Side-chain swaps in an antibody Fv against ribonuclease VapC

The largely helical site on bacterial ribonuclease VapC mixes nonpolar side chains with acidic and basic ones, so a binder has to cover greasy surface without stranding charges away from water. All structures and changes in binding described here were computed, not measured.

Target: MTFLLDTNVISEGFRRFPDHNVIDWLDEVPEESTFISAVTVGEVRKGIEKLPLGRRRRNLEVWLVESLVPRFEGRILAVDAAVADLWGRTLAACQANGRPVDPIDTQIGATALCYELTLATRNLADFAPMGVELFNPWGVEA

Starting Fv: VH: QVQLVQSGAEVKKPGASVKVSCKAFGYWFAYYDVHWVRQAPGQGLEWVGWILPLDGDTNYAQKFQGRVTMTRDTSISTAYMELSRLRSDDTAVYYCARARVKDKSLDIWGQGTMVTVSS VL: DIQMTQSPSSVSASVGDRVTIACRASESIGKDLNWYQQRPGKAPQLLIYAASSLESGVPSRFSGSGSGTDFTLTINSLQPEDFATYYCQQNYTTRYTFGGGTKLEIK

Backbone model:
Amino acid sequence: MTFLLDTNVISEGFRRFPDHNVIDWLDEVPEESTFISAVTVGEVRKGIEKLPLGRRRRNLEVWLVESLVPRFEGRILAVDAAVADLWGRTLAACQANGRPVDPIDTQIGATALCYELTLATRNLADFAPMGVELFNPWGVEA
Amino acid sequence: QVQLVQSGAEVKKPGASVKVSCKAFGYWFAYYDVHWVRQAPGQGLEWVGWILPLDGDTNYAQKFQGRVTMTRDTSISTAYMELSRLRSDDTAVYYCARARVKDKSLDIWGQGTMVTVSS
Amino acid sequence: DIQMTQSPSSVSASVGDRVTIACRASESIGKDLNWYQQRPGKAPQLLIYAASSLESGVPSRFSGSGSGTDFTLTINSLQPEDFATYYCQQNYTTRYTFGGGTKLEIK
């Protein structure tokens, strides 16, 4: 089984009290079976930029550039023409069914649909209208 | 395999510094506190401090404040402990250990690094 | 910082005996107490976490109990491989502290 990791899965390690089910799952899933969207890199950078200047912010920036991005080399999926086409179809279909979705979330959902990946996320409800296969590592027993 | 592998034994003179490394394998290094615990010959375990590799946050035992510095390099999954102004009673085996997220127990330990301080 | 007092400092016992080791915290730590075994020349190993939870792969003859300030480690039917030093350790606070250790000697 192959996964696209939503930003909230990656960001769980940033939390004051991270959920151990998520961290344990990240260690158990084969690394080569995990992907992230280029959008997730942007969202992680945005979160770092919002932090006050100081040691934590500087160290998280180094971690992003020197650890996270290299870890996913070859497994960071761009929003290319194929993904963008599916994004537009997905957004329109959800709107037509009276279930509007966030355009940024839809780019992530469309990436998972395009590459036939299961989307790992906390936000099942936000993605449910898109017809993507979902997995929630929060509350999943070891 | 989840494991911690430490650098080799060191012999130092009083007043010098030592830097011990601890390389992690098989888990998301950045997300787990790395603790350092030492043991003088024939003595018990003494907690030195911890570092969170993700953001570099540290917490040191009061005894070591001002003499210990914990760092890491997340790109190579390696934690470091540097102890300065060494004295003979710093002679000990220095262990690194990770704290499991679930309960913060020290579930994986390195093999230990002997540091000998002799005049 | 929370002081951890272990007793006894050493114990001699025979194979098959039941051994109990005590650990007392200077203030309430709930169930945030762990037990480690250290065999001679080896790194410590986690035996029990959260006062009473047995770590995977640890024989069922080991058990832990207690909460608040008073904790015990019990070894039922002592085996020759149980010759080791045992440490309690609190992780209620972010500054961990260890007990002084209990050396178990097999007669």

Binder residues are marked HC (heavy chain) or LC (light chain), and unmarked residues belong to VapC. Numbering is sequential along each chain. Each mutant was made from, and compared with, the best design so far, called the template.

The first mutant combined D to S at HC position 55 with K to L at HC position 102. The aspartate had formed a salt bridge with R56 and backbone hydrogen bonds to R55 and N59, while the lysine lay against H20. On this prediction, the pair would make binding much weaker. No reliable pose emerged. Serine may have been too short to engage R56, but neither swap was tested alone.

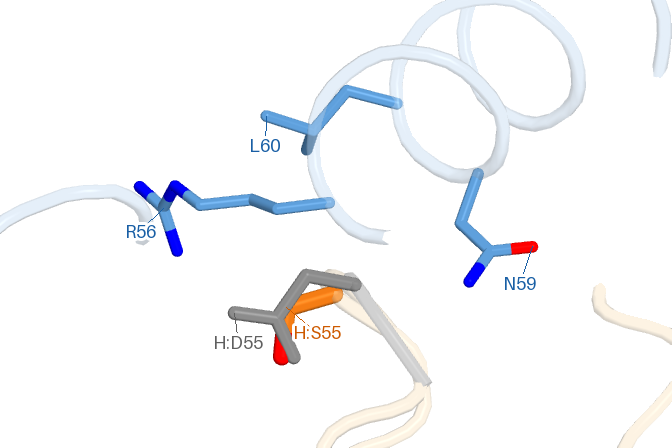
D to S at HC position 55, overlaid on the template's pose near R56, N59 and L60, with the old side chain gray, the new one orange and target residues blue. Dashes in these pictures mark polar contacts in a single prediction; a bond that most other predictions lack is treated as absent in the text.

Next came L to I at HC position 54 with G to S at LC position 30. The leucine had touched F14, L60 and W63, and the glycine had no steady partner. The computed verdict was a probable improvement, and this mutant became the template. Isoleucine kept the same neighbours, serine found none, and HC W28 lost touch with L68, so the contacts did not explain the gain.

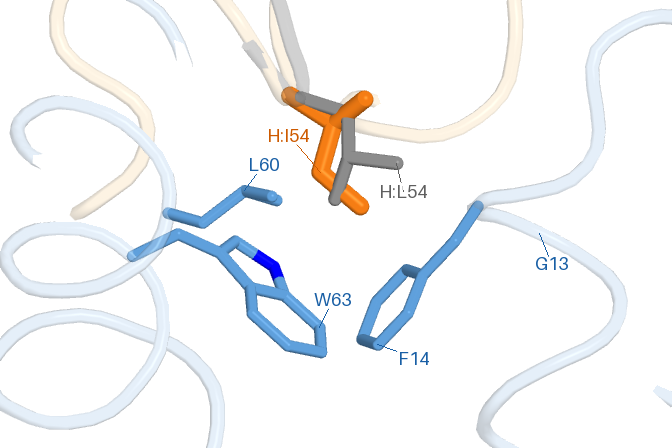
L to I at HC position 54, with G13, F14, L60 and W63.

D to P at HC position 57 replaced an aspartate paired with R55. With proline in place, VapC was predicted to be engaged far worse than by the template. The complex could not be placed with confidence. Losing the charge probably hurt, and proline may also have strained the loop.

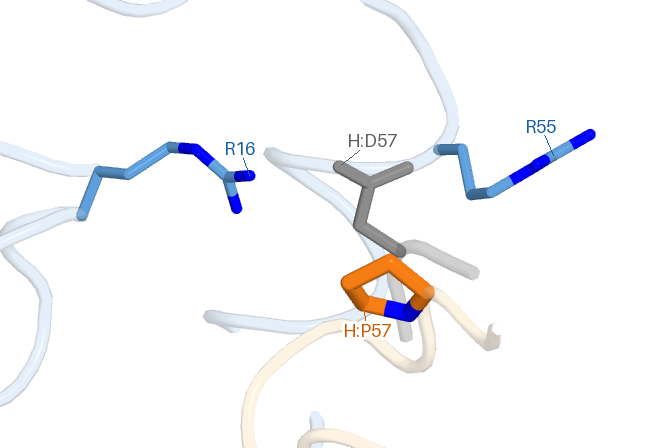
D to P at HC position 57, with R16 and R55.

I to E at HC position 54 changed the residue resting on F14, L60 and W63. Were the binder to take on this swap, the expected result would be a large loss of binding. No dependable pose was found, plausibly because burying a carboxylate among nonpolar side chains is costly.

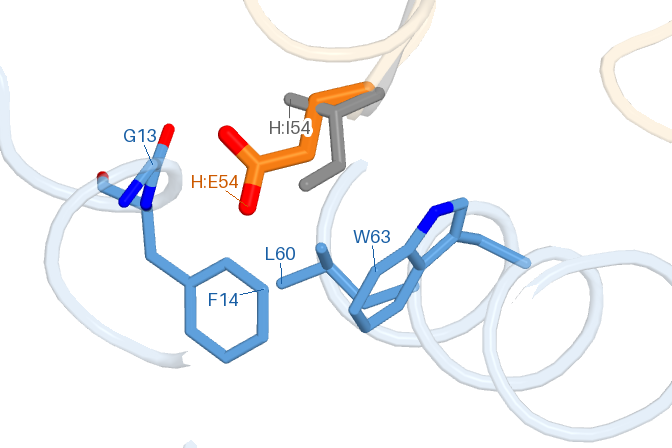
I to E at HC position 54, overlaid on the template's pose near F14, L60 and W63.

R to S at HC position 100 removed an arginine with no steady target contact. On this prediction, the swap would leave binding about the same. Serine made no lasting contact either, suggesting that the position contributed little. The template was kept.

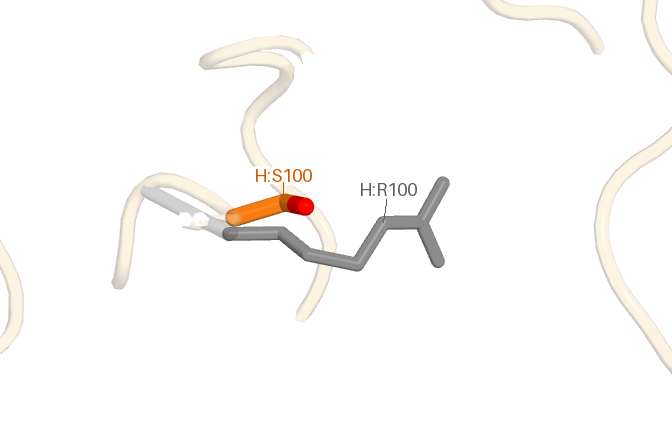
R to S at HC position 100, with no target residue near enough to draw.

W to H at HC position 28 replaced a ring that lay against L26, D27, R71 and F72 and hydrogen-bonded to the L26 backbone. The modelled effect was a probable impairment, and a large one. The pose was uncertain. Histidine was likely too small and polar to fill the indole's place.

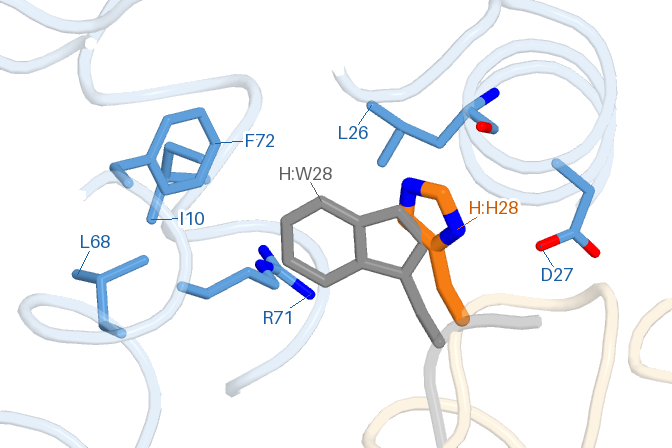
W to H at HC position 28, with I10, L26, D27, L68, R71 and F72.

Y to K at HC position 32 exchanged a tyrosine that touched I23 and hydrogen-bonded to D27. With lysine in place, VapC was predicted to be engaged about as well as by the template, which was retained. Lysine formed a salt bridge with D27 but left I23, while HC Y27 met D27 and HC W28 regained L68. The charge pairing may only have offset the lost packing.

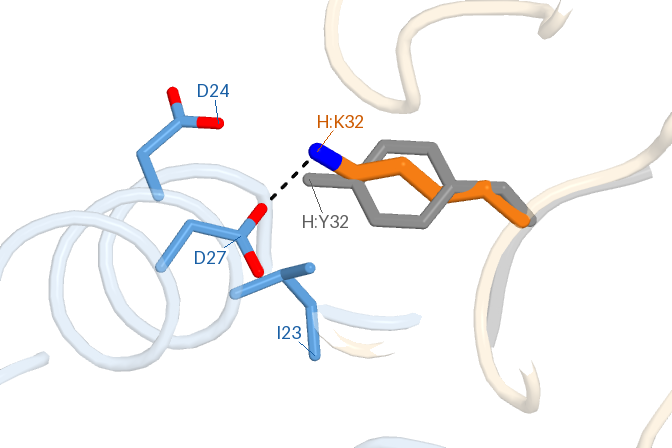
Y to K at HC position 32, with I23, D24 and D27.

I to S at HC position 54 again altered the contact with F14, L60 and W63. Were the binder to adopt it, predicted binding would fall steeply. No trustworthy pose resulted. A small hydroxyl side chain presumably could not cover this hydrophobic patch.

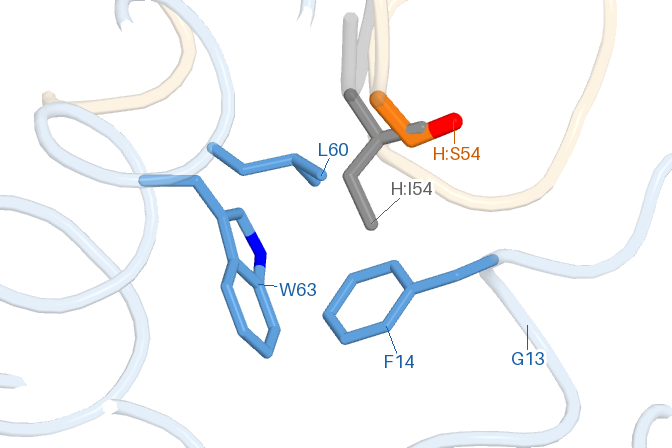
I to S at HC position 54, with G13, F14, L60 and W63.

D to Y at HC position 55 replaced the aspartate that paired with R56 and bonded through its backbone to N59. On this prediction, the swap would make binding much stronger, and it was carried forward. Tyrosine kept the N59 bond, lay against F14, R56 and L60, and hydrogen-bonded to the F14 backbone. HC D57 took over the salt bridge to R56, and HC W28 reached L68. The ring probably extended the hydrophobic contact while a neighbour satisfied the charge.

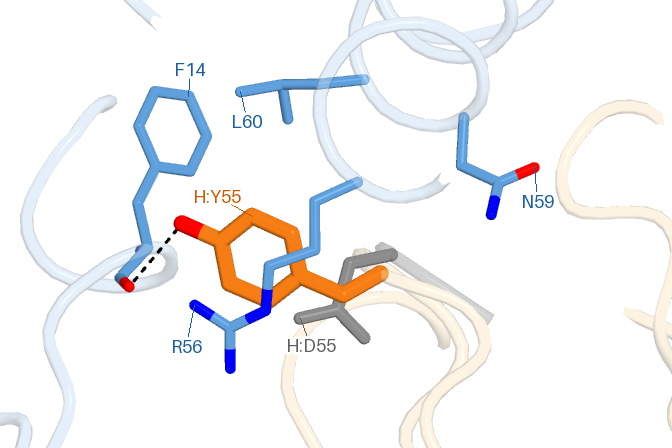
D to Y at HC position 55, with F14, R56, N59 and L60.

D to Y at HC position 57 removed the carboxylate now shared by R55 and R56. The computed verdict was a probable impairment. Tyrosine merely leaned on R55, although HC W28 gained I10 and HC Y55 hydrogen-bonded to R56. These contacts apparently did not repay the lost charge pairing.

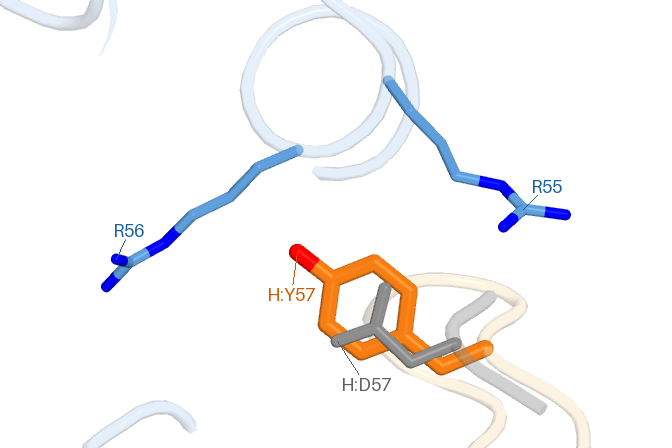
D to Y at HC position 57, with R55 and R56.

W to Y at HC position 28 came with R to Y at HC position 98. The tryptophan had contacted L26, D27, L68, R71 and F72, whereas the arginine only grazed D27. With both swaps in place, modelled engagement was far worse than the template's, and no pose was convincing. Loss of the indole was a plausible cause, though the swaps were not separated.

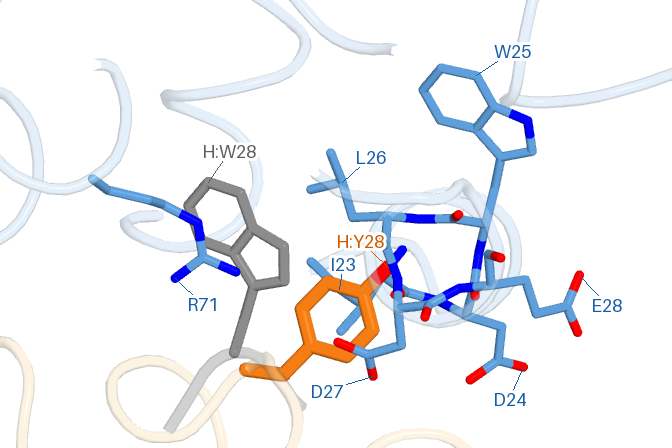
W to Y at HC position 28, overlaid on the template's pose near L26, D27 and R71.

Y to R at HC position 32 replaced the tyrosine touching I23 and hydrogen-bonded to D27. Were the binder to take on this swap, the expected result would be improved binding, so the mutant became the template. Arginine held on to I23 and formed salt bridges with D24 and D27, while HC Y27 gained contact with D27 and HC Y31 with L26. Unlike lysine, it seemed able to span the acids without giving up packing.

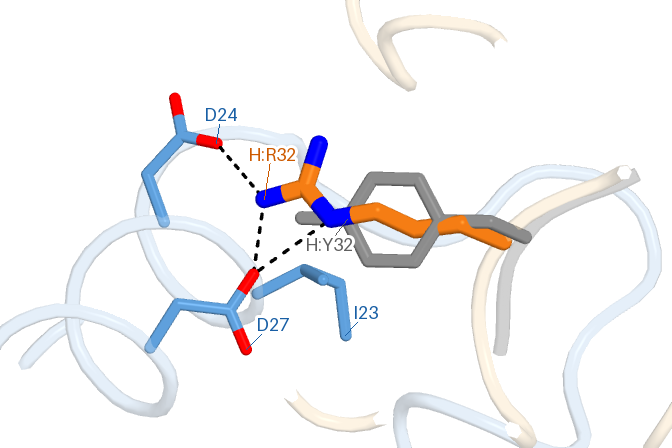
Y to R at HC position 32, with I23, D24 and D27.

Y to R at HC position 27 was combined with D to R at HC position 57. The tyrosine had rested on D27, and the aspartate had paired with R55 and R56. On this prediction, the swaps would make binding much weaker. No clear pose emerged. Repulsion from the target's arginines may have contributed, but this mutant could not apportion the loss.

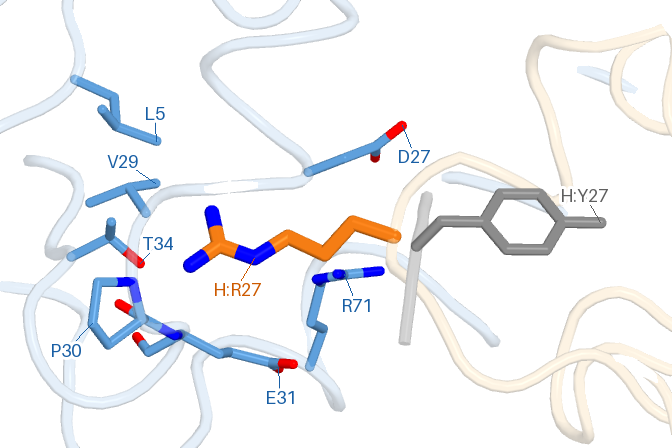
Y to R at HC position 27, overlaid on the template's pose near D27, V29, E31 and R71.

W to N at HC position 28 removed the indole from among I10, L26, D27, L68, R71 and F72. The calculation pointed to a probable, severe impairment and gave no reliable pose. Asparagine can donate a hydrogen bond, as histidine can, so the missing ingredient was likely a broad nonpolar face.

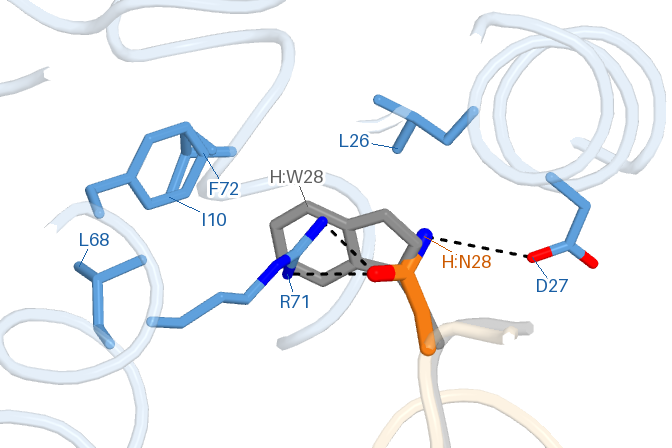
W to N at HC position 28, with I10, L26, D27, L68, R71 and F72.

Y to N at HC position 27 and K to Q at HC position 102 changed residues touching D27 and H20, respectively. With both in place, VapC was predicted to be engaged far worse than by the template. Asparagine hydrogen-bonded to the V29 backbone, glutamine stayed on H20, and HC R98 paired with D27. Neither HC N27 nor HC W28 packed against D27, which may explain the loss, though neither swap was isolated.

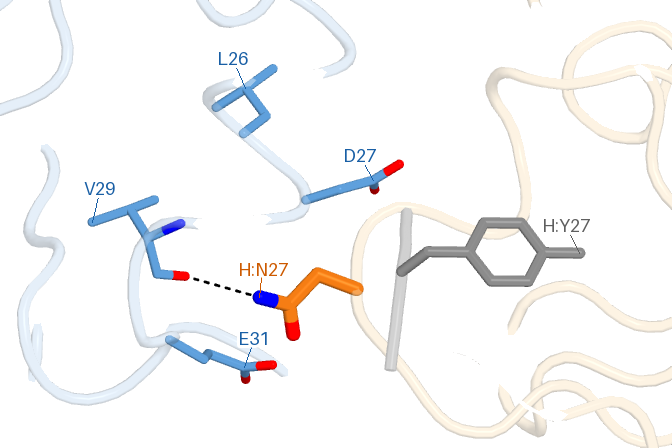
Y to N at HC position 27, with L26, D27, V29 and E31.

Y to R at HC position 27 was then made alone, replacing the ring that lay on D27. Were the binder to adopt it, the predicted result would be a large loss of binding. The pose was unresolved. This swap was therefore harmful by itself, suggesting that the position needed aromatic packing more than a charge opposite to that of D27.

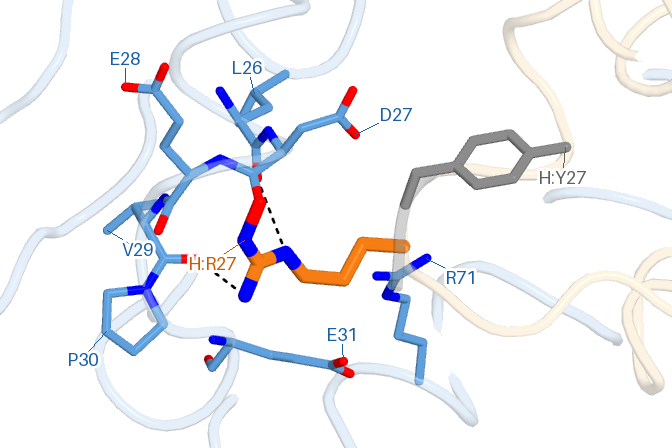
Y to R at HC position 27, with D27, E28, V29, E31 and R71.

The best design carried Y to R at HC position 32, L to I at HC position 54, D to Y at HC position 55 and G to S at LC position 30. It was predicted to bind far better than the starting Fv, with a confidently modelled interface.

Final Fv: VH: QVQLVQSGAEVKKPGASVKVSCKAFGYWFAYRDVHWVRQAPGQGLEWVGWILPIYGDTNYAQKFQGRVTMTRDTSISTAYMELSRLRSDDTAVYYCARARVKDKSLDIWGQGTMVTVSS VL: DIQMTQSPSSVSASVGDRVTIACRASESISKDLNWYQQRPGKAPQLLIYAASSLESGVPSRFSGSGSGTDFTLTINSLQPEDFATYYCQQNYTTRYTFGGGTKLEIK

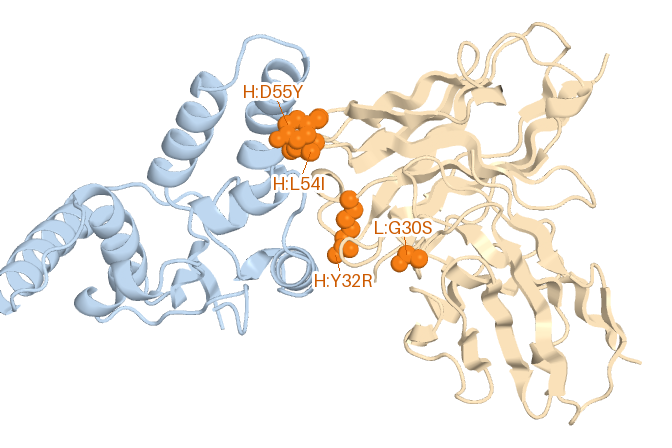
The final complex, with VapC pale blue, the binder pale orange and side chains that differ from the start as orange spheres.

The predictions favored an interface carried by the heavy chain, chiefly its first and second hypervariable loops. Around L26 and D27, they preferred tyrosine at HC position 27, tryptophan at HC position 28, and an arginine at HC position 32 that reached D24 and D27 while covering I23. Over F14 and L60, they preferred a branched hydrophobe at HC position 54 and tyrosine at HC position 55, with aspartate at HC position 57 to pair with R55 and R56. HC Y31 and HC V101 also packed against VapC but were never varied. On this evidence, the swaps to avoid were smaller side chains at HC position 28, polar ones at HC position 54, and those removing the ring at HC position 27 or the acid at HC position 57.